# A nanobody against the helical face of CheD

A histidine stands midway along a helix of the target, the probable chemoreceptor glutamine deamidase CheD from Chlorobium sp. N1. The starting nanobody was modelled across this helix and the neighbouring loops. All structures and effects on binding described here came from computational prediction, with no laboratory test behind them.

Target sequence: MTGMMIQPQQTVVYTGEVATTRSGEILISSPLGSCIAICAYCPGNRVGGLAHVMLPGHPPSAATTDRNRYAGHALKTLLNDMREKGAEPETLRVCLIGGANVLKREHDTIHIDNLHSLTAILENAGIPVCCSSTGGFERMIARLDTQNGILFQSIGNSPETRLFDFHSTH

Starting nanobody: QVQLQESGGGLVQAGGSLRLSCVASGRTSGIIQMVWFRQAPGKERKFVAAIVSKSTYYAESVKGRFTISRDNAKNTVHLQMNSLKPEDTAVYYCHSKDYELNEQYWGKGTQVTVSS

Residues are numbered sequentially along each chain, without an antibody numbering scheme. That histidine is the target's H116. Every substitution was made in the binder, and each trial was compared with its parent, the best design up to then.

## Y57→F

Note on Y57→F: predicted binding fell sharply, and the parent was kept. In CDR2, Y57 had rested against the target's I112, L115, T134 and G135 and hydrogen-bonded to T134. Phenylalanine lacks the hydroxyl for that bond, but the variant had no reliable pose, so the cause of the drop remained uncertain.

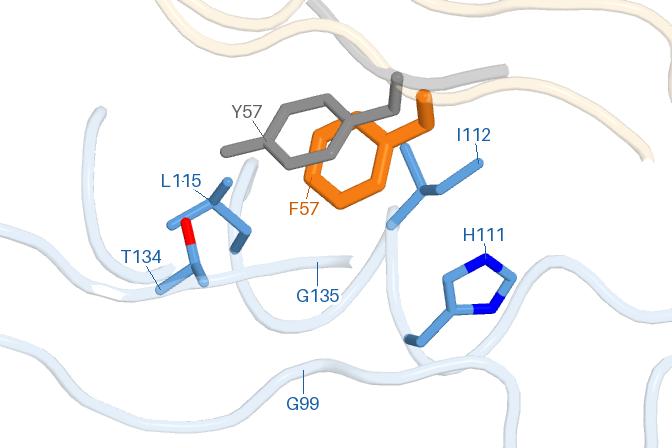
Y57→F near target I112, L115, T134 and G135, with the old side chain gray, the new one orange and target residues blue. Here and below, any dashes link polar atoms that lie close in one sampled model; a bond that most other predictions lack is treated as absent in the text.

## Y57→V, Y58→V and A59→V

This triple-valine variant's predicted affinity sank far below the parent's, and it was discarded. It gave up the Y57 ring and the marginal contact of Y58 with target F137, and enlarged A59 beside target E106. Short, branched valines may have covered this surface poorly, although no dependable complex emerged to show it.

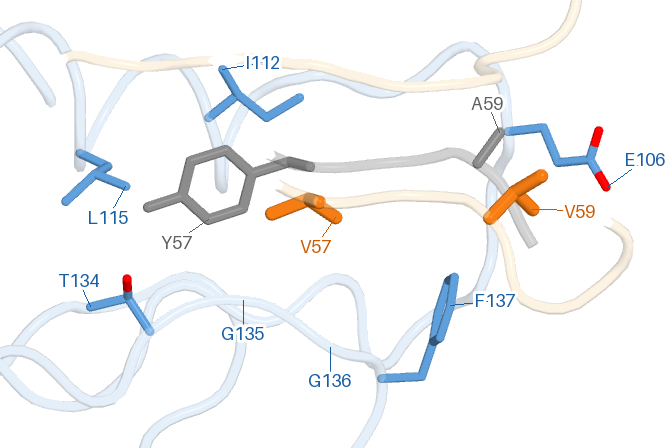
Y57→V and A59→V near target E106, I112, L115 and T134.

## I31→V, Q33→G and Y57→F

With I31→V, Q33→G and Y57→F, the modelled interaction was strengthened, and the variant became the parent. In CDR1, Q33 had packed against and hydrogen-bonded to target H116, whereas G33 bonded to it through the backbone. Position 31 made no stable contact before or after.

F57 kept target I112 and L115, and V52 gained L115, while binder K46 and E60 lost their contacts with target E106 and K104. Since Y57→F alone had fared badly, its effect evidently depended on the CDR1 substitutions. Glycine may have let the binder settle differently around H116.

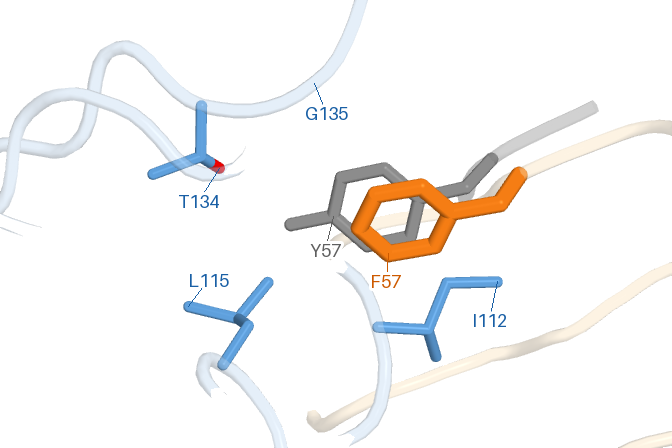
Y57→F beside target I112, L115, T134 and G135.

## A50→Y

In this binder, A50→Y greatly reduced predicted binding and was dropped. The CDR2 alanine had touched target I112. Tyrosine kept that contact and added packing and hydrogen bonds with target H116, as K97 also gained a bond there. However, G33 lost its backbone bond to H116, and framework F47 lost target T109. The large ring probably disturbed a close fit.

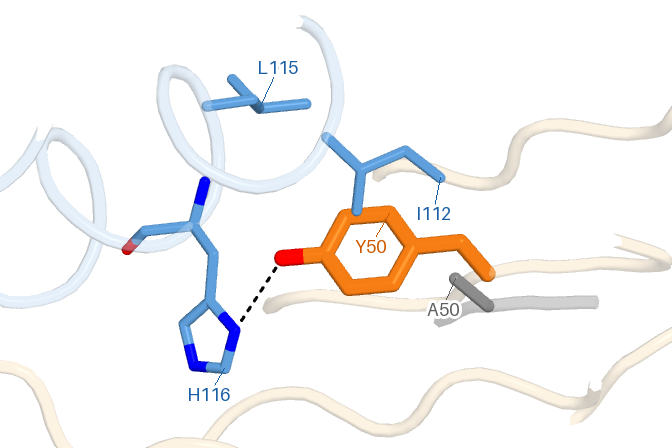
A50→Y beside target I112, L115 and H116.

## Y99→F

The Y99→F variant looked like a better binder than the parent in the prediction, and replaced it. In CDR3, Y99 had lain against the target's P56, G57, H116 and S117 and hydrogen-bonded to the D113 backbone. F99 packed against P56, D113, H116 and S117 without that bond. The ring seemed to be what this spot needed, and the hydroxyl may have cost more to bury than it returned.

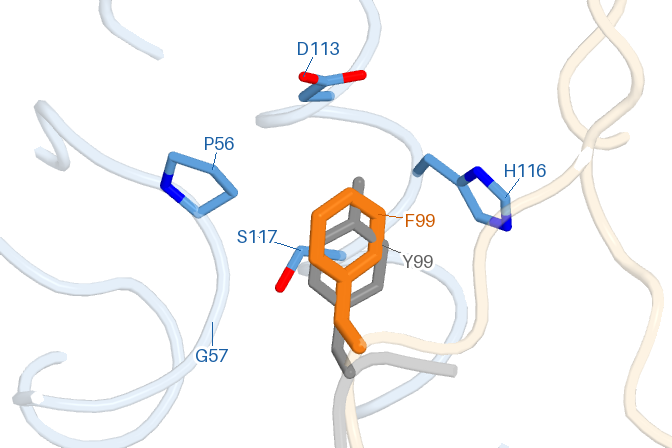
Y99→F among target P56, G57, D113, H116 and S117.

## G33→L, V52→R and F99→E

Note on G33→L, V52→R and F99→E: computed binding dropped steeply, and the parent stayed. All three original residues had contacted target H116, and the variant could not be placed with confidence. Bulk at 33, a long charged chain at 52, or an acid near target D113 could each have been responsible.

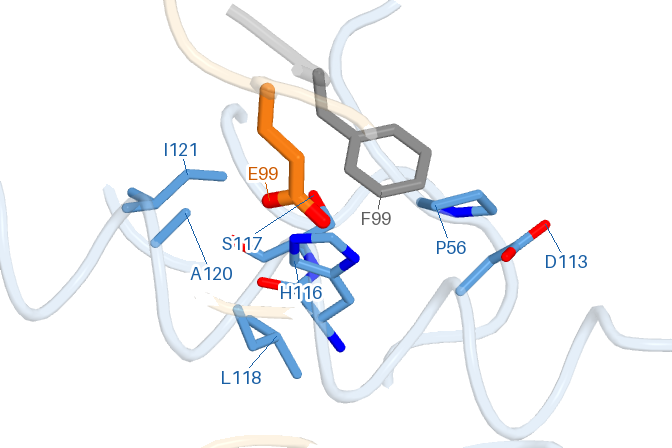
F99→E near target P56, D113, H116 and S117, with the variant laid onto the parent's pose.

## I32→L, K54→E and S55→T

With I32→L, K54→E and S55→T, predicted affinity rose above the parent's, and all three were carried forward. L32 covered target T119, A120 and E123 as isoleucine had, and position 54 stayed clear of the target. In CDR2, S55 had only grazed target L115 and T134, while T55 packed against both and hydrogen-bonded to T134. Threonine's added methyl group offered a plausible explanation, though it was not tested alone.

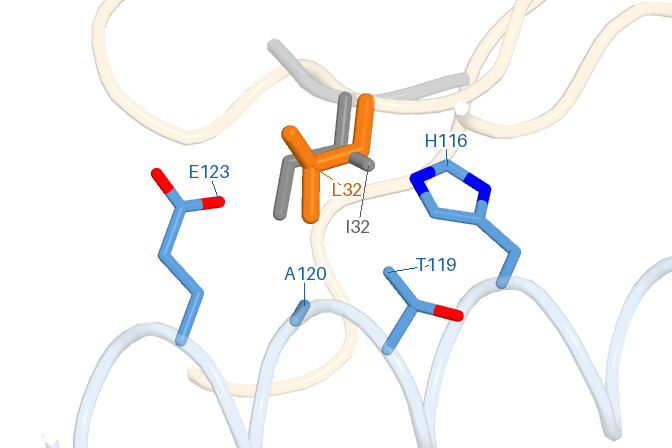
I32→L beside target T119, A120 and E123.

## T28→V, G30→R and D98→N

In the variant with T28→V, G30→R and D98→N, the modelled interaction was preserved at about the same strength, so the parent was retained. G30 in CDR1 had made no stable contact, and R30 formed a salt bridge with target E123. Positions 28 and 98 remained off the interface. The new charge pair brought no net gain in this combination.

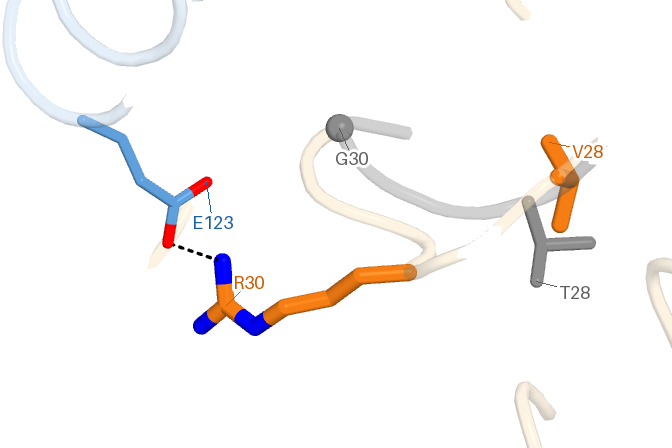
G30→R and T28→V with target E123, the parent laid onto the variant's pose.

## T28→V, S29→P and G30→R

In this binder, T28→V, S29→P and G30→R boosted predicted binding, giving a new parent. R30 now packed against target E123 as well as forming the salt bridge. Neither V28 nor P29 made steady contact, but V31 took over from L32 against target T119, A120 and E123. Proline may have favored this shifted CDR1 conformation, although the trial also differed from the previous one in keeping D98.

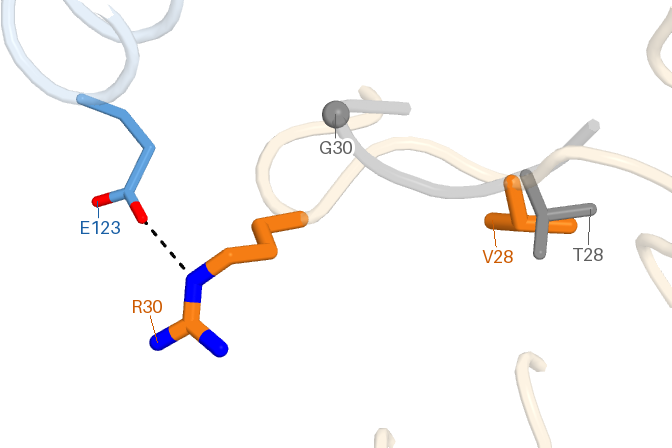
G30→R and T28→V with target E123.

## A50→S, V52→H and Y58→L

The variant with A50→S, V52→H and Y58→L looked like a much worse binder in the model and was set aside. S50 still touched target I112, and L58 lost a faint contact with target F137. Where V52 had met target L115 and H116, histidine met H116, T119 and A120. V31 lost those last two residues and G33 lost its H116 bond, suggesting that the larger side chain crowded CDR1.

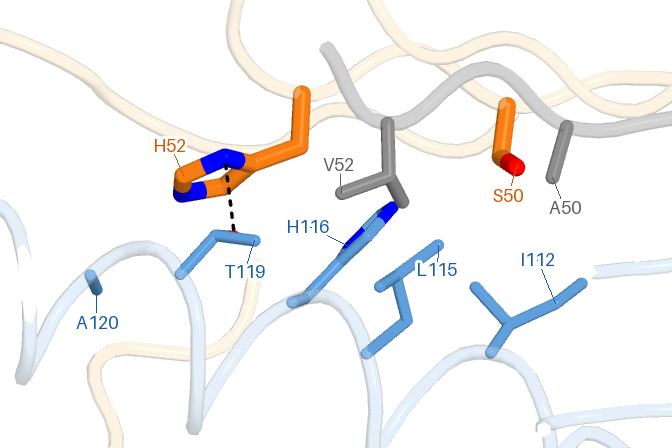
V52→H and A50→S near target I112, L115, H116, T119 and A120.

## R30→H, V31→H and S96→Y

Note on R30→H, V31→H and S96→Y: predicted binding went down markedly, leaving the parent in place. H30 touched target E123 without arginine's salt bridge. H31 also touched E123 and gained a backbone hydrogen bond to it, but gave up target T119 and A120. In CDR3, Y96 packed against target H116, which serine had only brushed. These additions apparently could not replace the lost charge pair and nonpolar packing.

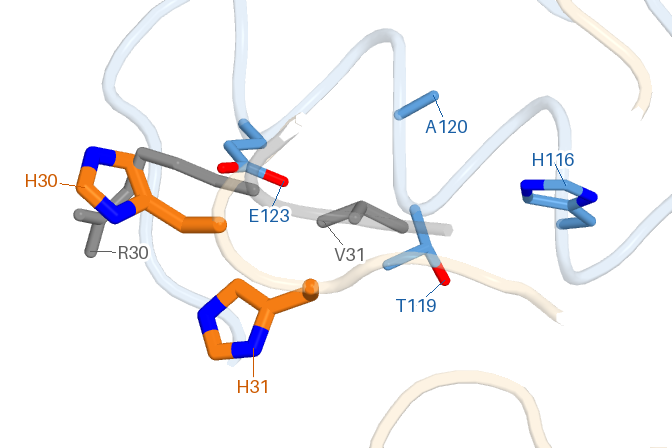
V31→H and R30→H near target T119, A120 and E123.

## R30→G, G33→Q and F57→Y

With R30→G, G33→Q and F57→Y, all returns to starting residues, predicted affinity fell below the parent's, and none was kept. G30 lost the salt bridge to target E123, and Q33 leaned on target H116 without glycine's backbone bond. Y57 matched phenylalanine's packing on target H111, I112, L115 and G135 and added a bond to the G99 backbone. Binder E44 and K46 also reached target H107. The CDR1 losses therefore seemed the likelier cause.

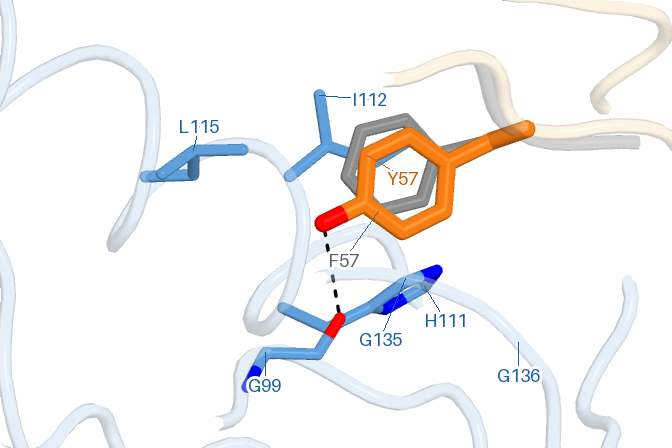
F57→Y among target G99, H111, I112, L115 and G135.

## G33→M, S53→V and K97→R

In the variant with G33→M, S53→V and K97→R, the computed interaction was greatly weakened, and the parent stood. M33 kept the backbone bond to target H116 and added packing there and on I112. In CDR2, V53 firmed up serine's slight contact with target T119. In CDR3, R97 kept lysine's salt bridge to target D113 but not its packing, and framework E60 lost its bridge to target K104. These modest changes did not readily explain so large a drop.

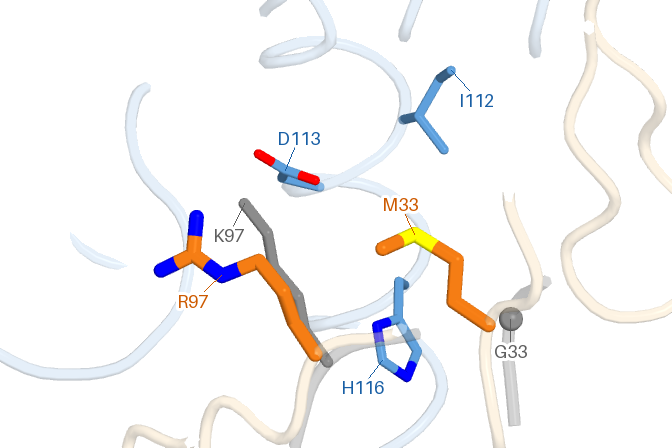
G33→M and K97→R near target I112, D113 and H116.

## P29→S, G33→R and Q104→E

In this binder, P29→S, G33→R and Q104→E sharply reduced predicted binding and were not adopted. Binder positions 29 and 104 made no steady contact either way. R33 traded glycine's backbone bond for packing on target H116 and a salt bridge to D113. Meanwhile, R30 lost its packing on target E123, and V31 lost T119 and A120. Either the long arginine or the missing proline could have unseated CDR1.

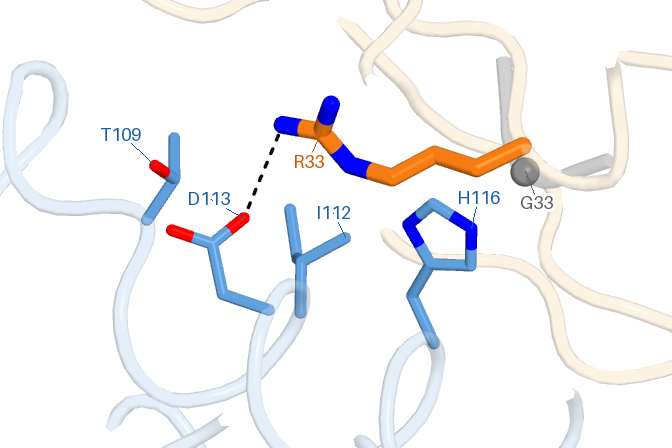
G33→R near target I112, D113 and H116.

## V31→Y, S96→H and K97→Y

The variant with V31→Y, S96→H and K97→Y was predicted to be a far worse binder than the parent, which was kept. Y31 retained target E123 but lost T119 and A120. H96, like serine, only skimmed target H116. Y97 did the same, forfeiting lysine's salt bridge to target D113, and the bridge from E60 to target K104 also disappeared. Losing both charge pairs probably outweighed the new contacts of A59 and S61 with target E106.

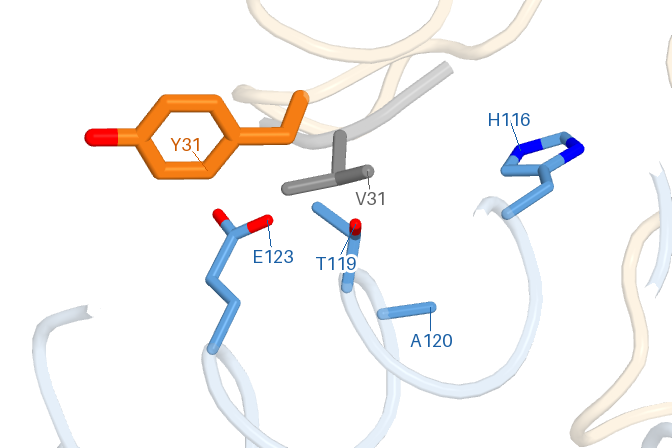
V31→Y near target T119, A120 and E123.

## The best design and what the target favored

The best design was the one that added T28→V, S29→P and G30→R to the earlier gains. It was predicted to bind far better than the start, with a confidently modelled interface.

Final nanobody: QVQLQESGGGLVQAGGSLRLSCVASGRVPRVLGMVWFRQAPGKERKFVAAIVSETTFYAESVKGRFTISRDNAKNTVHLQMNSLKPEDTAVYYCHSKDFELNEQYWGKGTQVTVSS

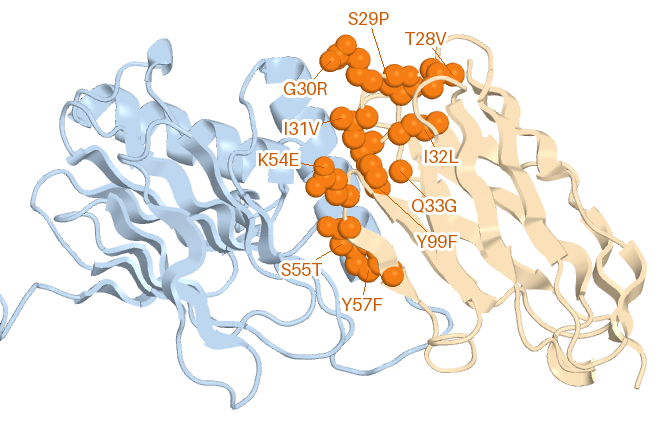
The whole final complex, with the target pale blue, the binder pale orange and side chains that differ from the start as orange spheres.

The predictions favored a close fit around target H116: glycine at binder position 33 for a backbone hydrogen bond, compact A50 and V52 against target I112 and L115, and phenylalanine at 99. Further along the helix, they favored a small nonpolar V31 on target T119 and A120, in a loop containing P29. Binder F57 covered target I112 and L115, though it was favored only alongside CDR1 changes, and T55 supplied a hydrogen bond to target T134.

Complementary charges surrounded this core, with binder R30, K97 and E60 paired to target E123, D113 and K104. Framework F37 and F47 covered target T109, with F47 also bonding backbone to backbone with target E106, and binder E100 hydrogen-bonded to target H58.

The predictions argued against bulk at binder positions 31, 33, 50 and 52, and against removing the positive charge at 30 or 97, although only position 50 among these was tested alone. Overall, they favored keeping the close fit to the helix over adding hydrogen bonds or salt bridges that disturbed it.